# Fitting a minibinder to a bacterial deaminase-reductase domain protein

How can a small protein cover greasy side chains while accommodating the charges and backbone groups between them? Burying hydrocarbon is generally favorable, but a polar group taken out of water needs a new partner. This site, on a bacterial bifunctional deaminase-reductase C-terminal domain-containing protein, poses both problems.

Target sequence: MTPYSSDPPDETGFNALMEHSDTLLMGRNTYDAIMGFGVWPYDGLTVRVMTHNPVEPRYQEQFVSGELRLVLAALWDQGARHVYLDGGNLVRQALQADLVDTLTLSSVPVLLGKGIPLFGTDIPVSHWHPAQVKTLPSGIVQVSYQRKQGG

Starting binder: SPYVDEYVRLFVRFRFDDENVIVYVYRFDEESGEYVLTNERVVSYEMFFKILDFLFDNSIIEKLNGYEDEDGEEYLDIYVLAYRRRPRR

The two are predicted to dock like this:
């Protein structure tokens, strides 16, 4: 199969992550799931995995633990300026602490007839501006939101 | 560039039950000409959607097929050309 030959700015989404983030902070469950595929698309990013039970790294990733605000502060002190959070527990913690500037939601083109709440039940009310809507060649629709000021 | 681009052919099968999703990962073995099971994991539906997001963001989806078998078990099969970038040796 030949990939398309046109200008591919959003072919996989990988280029956007690399261009807009310097650091990826992910939860341990996300890390374990990704490692099951035997591929690592994150060369060139600083990668940190939140866990109290580190394992032998396979790539350039490092393991961190502690309160999210303190972890983010340490990353800032190490030079991080644009941190991407990946993992439901991390995102919920960050929303609870009002640490999220931009929220991106993806809708995949599959109906399962069942599901769970996206953010749980204990997140304080917050208000967001829609910033960007993309439909990817795969059929995914992504919507990005910016955090509203004060409100 | 200090990196090389590499693609890995995967077949990923999801089997759905009421509370969990079982994920089967097969890698194509060039020598045998067959997909060989390399990983099996039970995940929550939240993690299932994260896995889909990961695959769609980081690979080429060659084929996607949802179906139900004779026993009523629901599946989603995805054939994936997964992108792997690694440092030059």
């Amino acid at each position: 199969m030949t990939p398309y030959s046109s200008d591919p700015p959003d072919e996989t989404g990988f280029n956007a992550l690399m261009e807009h983030s310097d650091t990826l902070l992910m939860g341990r469950n996300t890390y374990d799931a990704i490692m099951g595929f035997g591929v690592w698309p994150y060369d060139g990013l600083t990668v940190r995995v939140m866990t109290h039970n580190p394992v032998e790294p396979r790539y350039q990733e490092q393991f961190v633990s502690g309160e999210l605000r303190l972890v983010l502060a340490a990353l800032w002190d190490q030079g991080a300026r644009h941190v991407y959070l990946d993992g439901g527990n991390l995102v919920r913690q960050a929303l609870q602490a009002d640490l999220v500037d931009t929220l991106t939601l993806s809708s995949v083109p599959v109906l399962l007839g069942k599901g769970i709440p996206l953010f749980g039940t204990d997140i304080p009310v917050s208000h967001w501006h829609p910033a960007q809507v993309k439909t990817l060649p795969s059929g995914i629709v992504q919507v990005s939101y910016q955090r509203k000021q004060g409100g | 560039s200090p990196y090389v681009d590499e693609y890995v052919r995967l077949f990923v099968r999801f089997r759905f039950d009421d509370e969990n999703v079982i994920v089967y990962v097969y890698r194509f073995d060039e020598e045998s000409g067959e997909y060989v099971l390399t990983n099996e994991r039970v995940v929550s539906y939240e993690m299932f959607f994260k896995i889909l997001d990961f695959l769609f963001d980081n690979s080429i989806i060659e084929k996607l097929n949802g179906y139900e078998d004779e026993d009523g078990e629901e599946y989603l099969d995805i054939y994936v050309l997964a992108y792997r970038r690694r440092p030059r040796r």

The 89-residue binder faces the target with a helix and several strands. The structures and binding effects described here may be plausible, but all are computed and none measured. Each trial modifies the parent sequence, meaning the best design so far, and is compared with it.

## Trial 1

What happens when F48M/F54Y makes one helix side chain flexible and adds a hydroxyl to another?

Result: A predicted loss. In the parent, binder Phe48 rests on target Leu112, while binder Phe54 nestles among target Ile34, Phe37, Val39, Pro41 and Tyr42. A hydroxyl may suit that oily pocket poorly, but the variant cannot be placed reliably, and either change could be responsible.

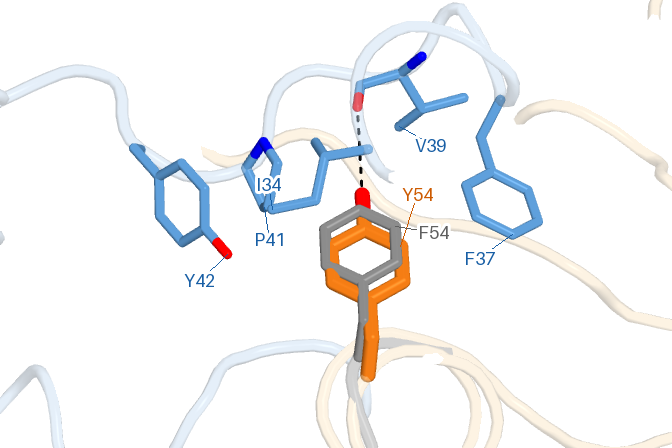
F54Y, with the old side chain gray, the new one orange, and target Ile34, Phe37, Val39, Pro41 and Tyr42 blue. The close-ups each come from a single predicted structure, whose polar contacts are dashed; only those that persist from model to model count as bonds in the text.

## Trial 2

How does F56I/R84Y fare, removing a ring from the helix and adding one to strand 5?

Result: The pair is predicted to destabilize the complex. Binder Phe56 originally lies against target Ser138 and Ile140, and binder Arg84 grazes target Trp40. Without a dependable model of the variant, the cause stays open.

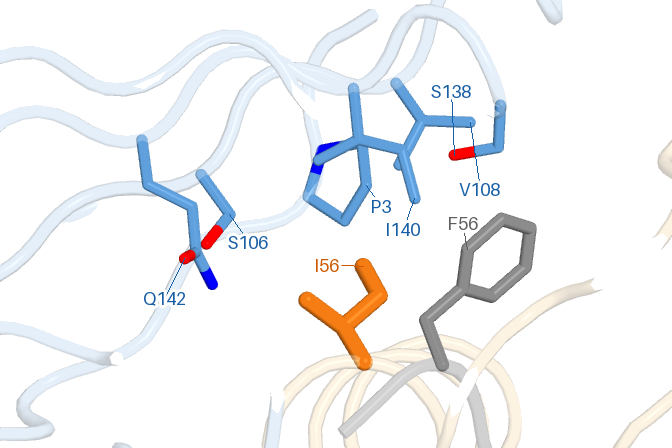
F56I near target Val108, Ser138 and Ile140.

## Trial 3

What follows from I51W/R86K, which enlarges a helix residue and exchanges positive side chains on strand 5?

Result: A loss is predicted. Binder Ile51 sits against target Ala33 and Phe37, whereas binder Arg86 only skims target Asp43. Crowding by tryptophan seems plausible, though the new arrangement is uncertain and neither change is tested alone.

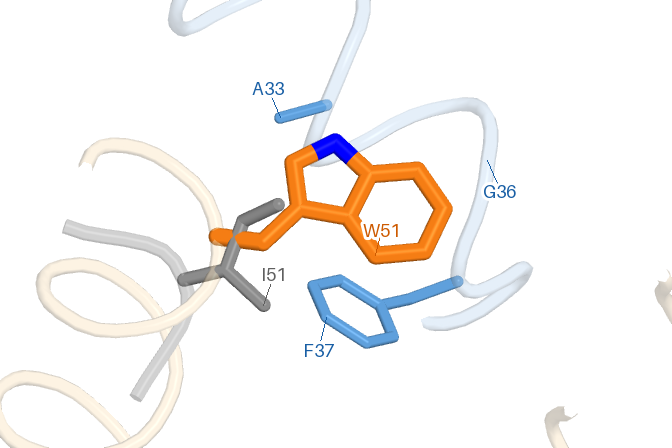
I51W beside target Ala33, Gly36 and Phe37.

## Trial 4

What does the extra hydrocarbon of A82L do on strand 5?

Result: It is predicted to destabilize the complex. The methyl of binder Ala82 already meets target Val39, so leucine may have no room. No trustworthy structure is available to check this.

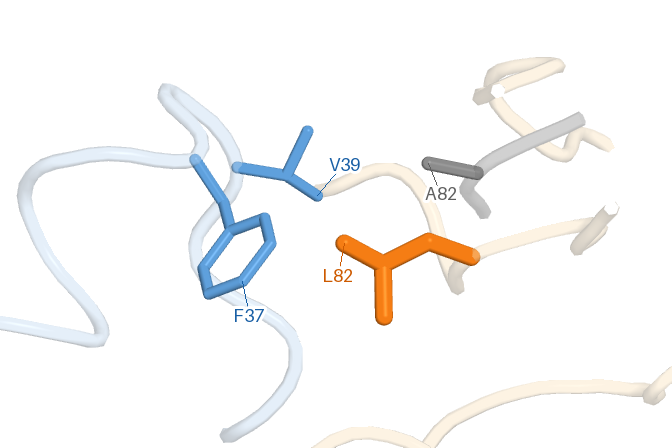
A82L beside target Phe37 and Val39.

## Trial 5

How does M47S/P87H compare, with a small hydroxyl-bearing residue on the helix and histidine near the chain's end?

Result: Essentially no predicted change. Binder Met47 contacts target Asn29, Thr30 and Ala33, while serine just brushes Ala33. Binder His87 finds no lasting partner. The binder shifts, losing salt bridges to target Arg92 and Asp86, but its Arg41 gains hydrogen bonds to the target backbone, which may compensate.

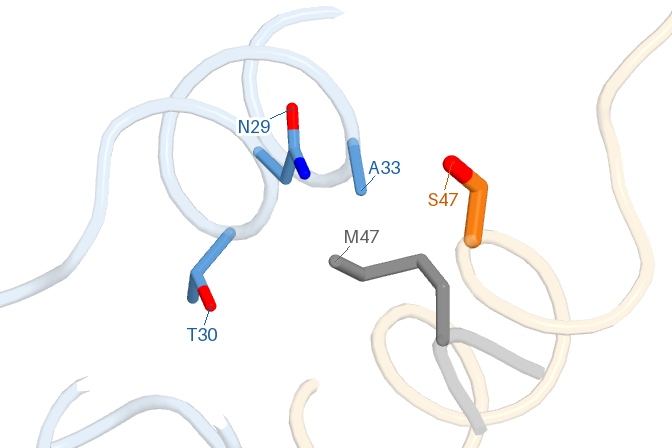
M47S near target Asn29, Thr30 and Ala33.

## Trial 6

What about M47Q/Y83R, placing an amide on the helix and a positive charge on strand 5?

Result: A predicted gain, and both changes enter the parent sequence. Binder Gln47 keeps contact with target Asn29 and Ala33 and adds a hydrogen bond to Asn29. Binder Arg83 lightly touches target Val39, Trp40 and Pro41, where tyrosine grazed only Val39.

As the binder shifts, its Arg41 bonds to the backbone of target Asp32 and Ala33, and its Lys50 loses the salt bridge to target Asp86. Glutamine plausibly offers methionine's reach with a useful polar tip, but the credit belongs to the pair.

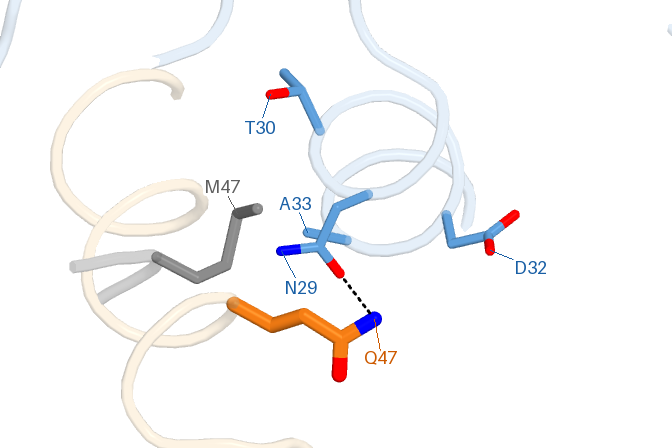
M47Q among target Asn29, Thr30, Asp32 and Ala33.

## Trial 7

What comes of F49W/R83D, a larger helix ring combined with a charge reversal on strand 5?

Result: Together they give a predicted loss. Binder Trp49 keeps phenylalanine's contact with target Leu112 and also reaches Val108 and Val110. However, binder Asp83 grazes only target Pro41, and binder Arg85 loses its backbone hydrogen bond with target Trp40. Loosening along this target loop may outweigh the added packing.

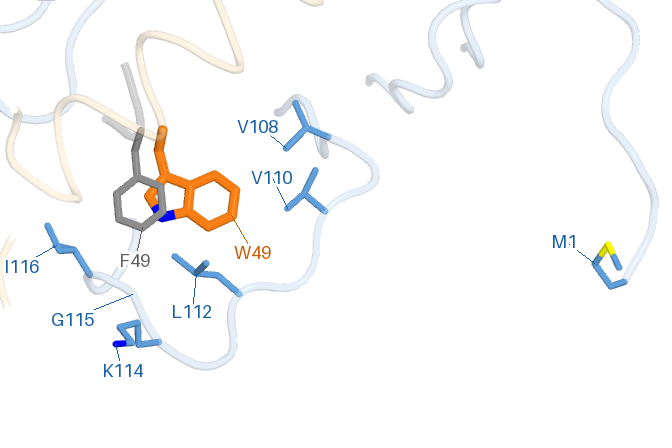
F49W near target Val108, Val110 and Leu112.

## Trial 8

How does the helix respond to K50I, trading a charge for branched hydrocarbon?

Result: The change is predicted to stabilize the complex and is carried forward. Binder Lys50, already without its salt bridge, touches target Thr30 and Gly87; isoleucine lies against Thr30 and Ala33. A compact nonpolar group probably covers their methyls without the cost of partly burying an unpaired charge.

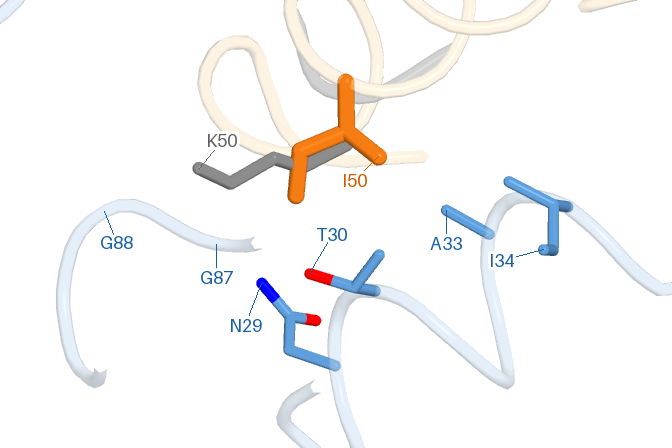
K50I among target Thr30, Ala33 and Gly87.

## Trial 9

Does adding a hydroxyl on the helix with F49Y matter?

Result: Predicted binding is about the same, so the parent stays. Binder Phe49 touches target Leu112 and Gly115, while tyrosine holds no consistent contact, suggesting that this packing contributes little.

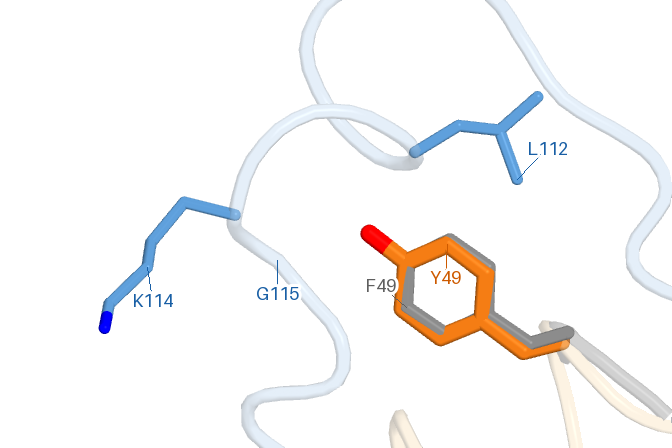
F49Y near target Leu112, Lys114 and Gly115.

## Trial 10

Does removing a hydroxyl on strand 1 with Y3F matter?

Result: The prediction is level with the parent. Either ring lies against target Asp43 and Gly44, so the hydroxyl appears dispensable.

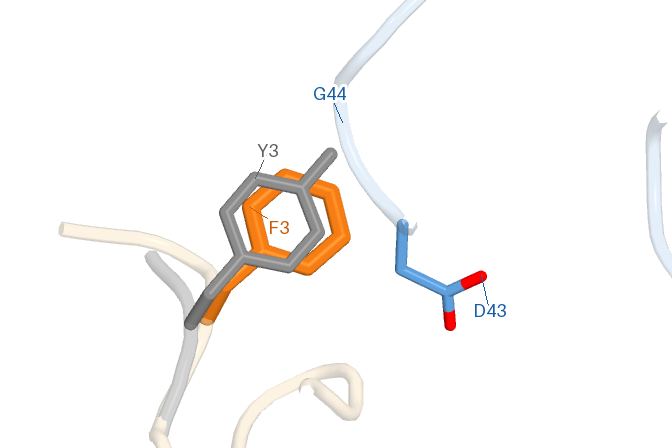
Y3F beside target Asp43 and Gly44.

## Trial 11

What happens when Q47Y replaces the helix amide with a phenol?

Result: A predicted loss. Binder Tyr47 retains the hydrogen bond to target Asn29 and the packing on Ala33, and even reaches Asp32. These contacts do not explain the decline.

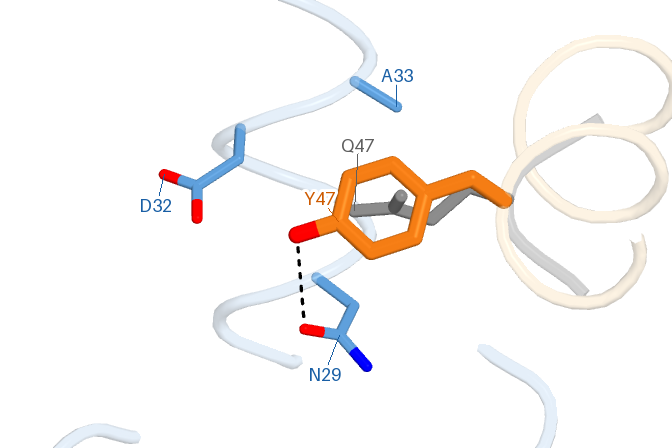
Q47Y beside target Asn29, Asp32 and Ala33.

## Trial 12

How does Q47Y/I50W fare, with rings on successive helix turns?

Result: It is predicted to destabilize the complex greatly. Binder Trp50 extends beyond isoleucine's contacts to target Ile34, Gly87 and Asp86, hydrogen bonding to the last. Meanwhile, binder positions 41 and 47 lose their hydrogen bonds to the target, and binder Ile51 leaves target Ala33. Since Q47Y alone costs less, tryptophan probably adds to the damage by displacing its neighbors.

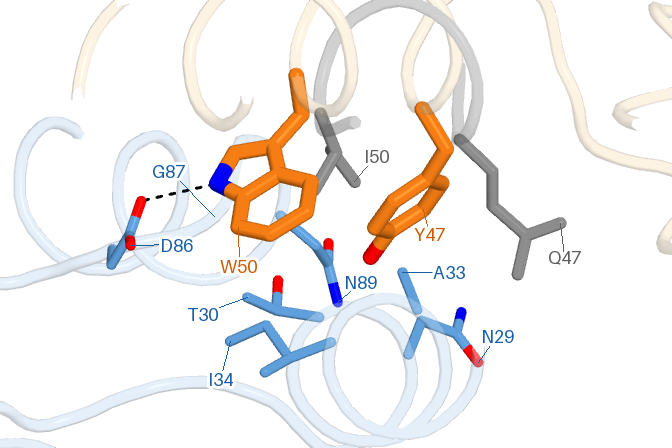
Q47Y/I50W among target Asn29, Thr30, Ala33, Ile34 and Asp86.

## Trial 13

What if F49A trims a helix ring to a methyl group?

Result: Neither gain nor loss is predicted. Binder Ala49 gives up the contacts with target Leu112 and Gly115. As with tyrosine, the design seems able to do without them.

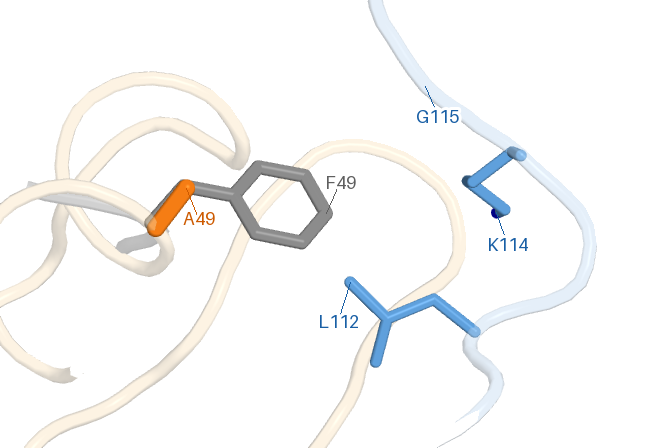
F49A near target Leu112, Lys114 and Gly115.

## Trial 14

How does a shorter, acidic side chain behave in Q47D?

Result: Aspartate brings a predicted loss. Binder Asp47 scarcely reaches target Asn29, and their hydrogen bond disappears. The binder shifts, its Arg41 and Ile50 losing their holds on target Ala33. Short reach alone seems insufficient, since serine was tolerated in an earlier parent; negative charge near target Asp32 may contribute.

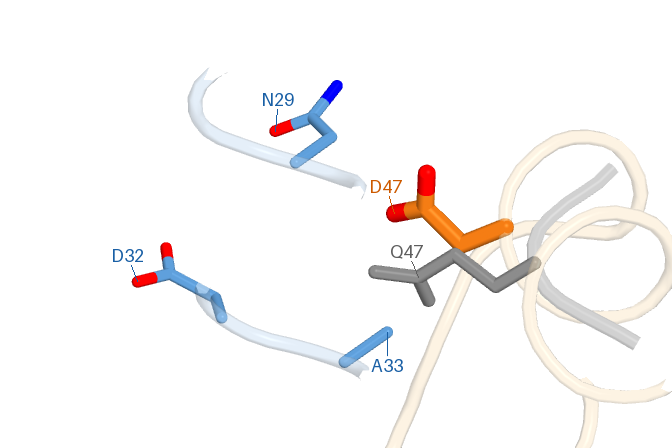
Q47D near target Asn29, Asp32 and Ala33.

## Trial 15

What follows when D17L/F56A removes a loop charge and a helix ring?

Result: Predicted stability hardly moves. Binder residue 17 only brushes target Lys114 in either form. Binder Ala56 trades phenylalanine's packing on target Val108 and Ile140 for glancing contacts. New hydrogen bonds from binder Asp18 to target Lys114, and binder Asp57 to target Asn15, may make up the difference.

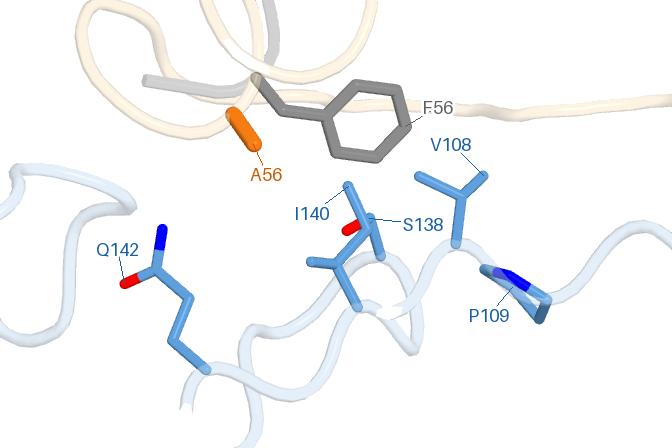
F56A near target Val108, Ile140 and Gln142.

## Trial 16

How does histidine's polar ring compare with the amide in Q47H?

Result: The swap is predicted to destabilize the complex. Binder His47 still hydrogen bonds to target Asn29 but leaves Ala33, and binder Phe54 loses target Tyr42. Together with Q47Y, this suggests that a rigid ring fits less well than flexible glutamine, even when the bond survives.

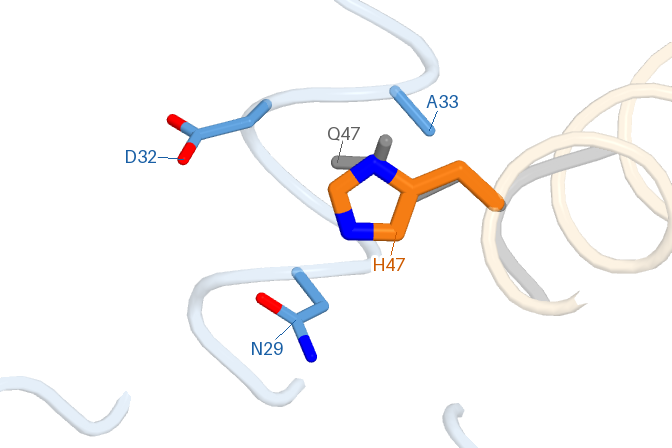
Q47H beside target Asn29, Asp32 and Ala33.

## Trial 17

What does V12M do by lengthening a nonpolar side chain on strand 1?

Result: A large predicted loss. Both valine and methionine touch target Phe37, but binder Leu55 now loses contact with that ring. The longer side chain may disturb the cluster around it, and methionine also lacks the branching that suits valine to strands.

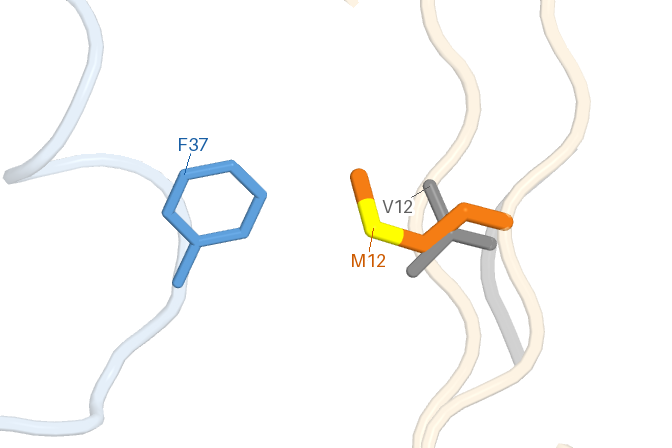
V12M against target Phe37.

## Trial 18

What happens when D57K reverses a charge on the helix?

Result: A predicted gain, and lysine joins the parent sequence. Binder Asp57 rests on target Asn15. Lysine instead forms a salt bridge with target Asp86, hydrogen bonds to Tyr84, lies along Phe14 and makes a backbone hydrogen bond with Thr12. Its hydrocarbon stem and charged tip appear to suit this aromatic and acidic patch, although binder Asp53 now sits near the like charge of target Asp86.

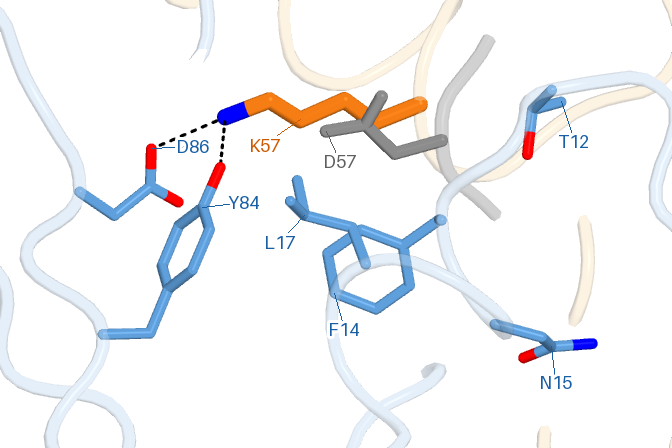
D57K among target Thr12, Phe14, Tyr84 and Asp86.

## Trial 19

How does D5L fare, replacing an acid on strand 1 with hydrocarbon?

Result: Leucine is predicted to destabilize the complex. Binder Asp5 only grazes target Asn15, and leucine finds no stable partner, so the contacts offer little explanation. Exposing an oily group to water is one possible cost.

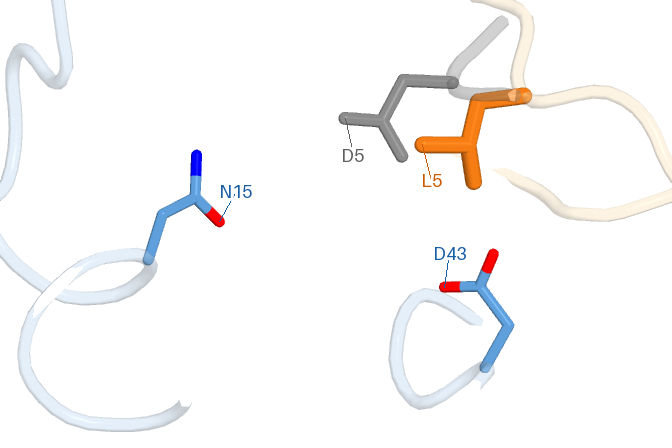
D5L near target Asn15 and Asp43.

## The resulting design

The best design is that of trial 18. It carries M47Q/K50I/D57K/Y83R and shows a large predicted gain over the start, with a confidently modelled interface.

Final binder: SPYVDEYVRLFVRFRFDDENVIVYVYRFDEESGEYVLTNERVVSYEQFFIILDFLFKNSIIEKLNGYEDEDGEEYLDIYVLARRRRPRR

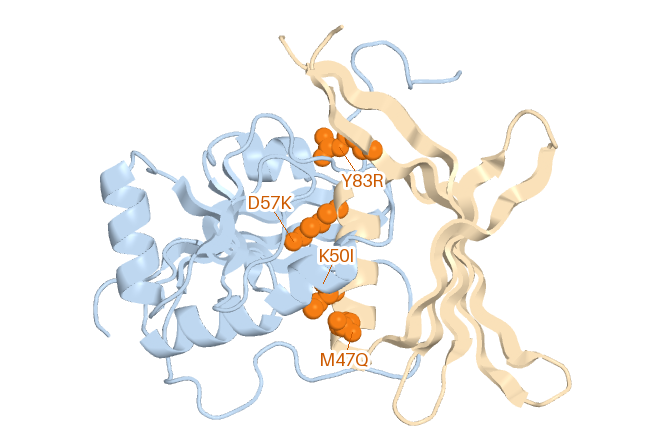
The whole complex, with the target pale blue, the binder pale orange and side chains that differ from the start as orange spheres.

## What this target wants from a binder

The predictions favor a closely fitted nonpolar cluster around target Phe37 and Val39, supplied by binder Val8, Leu10, Val12, Val25, Ile51, Phe54, Leu55 and Ala82. Extra bulk is disfavored at positions 12 and 82, and possibly at 51 and 54, which change only in paired trials.

Beside this cluster, they favor compact, nonpolar Ile50 against target Thr30 and Ala33, and flexible, neutral Gln47 bonded to target Asn29. Positive charge fares well where it has a partner, as binder Lys57 does in target Asp86. Binder Arg41 holds the target backbone, and binder Arg83 ends up bonded to target Asn15, though neither contribution is isolated. The rings at binder positions 49 and 56 look less essential.

The predictions argue against rings or an acid at binder position 47, tryptophan at 50 alongside Tyr47, and leucine at 5. Across this site, they favor side chains that preserve their neighbors' contacts over those that merely touch more of the target.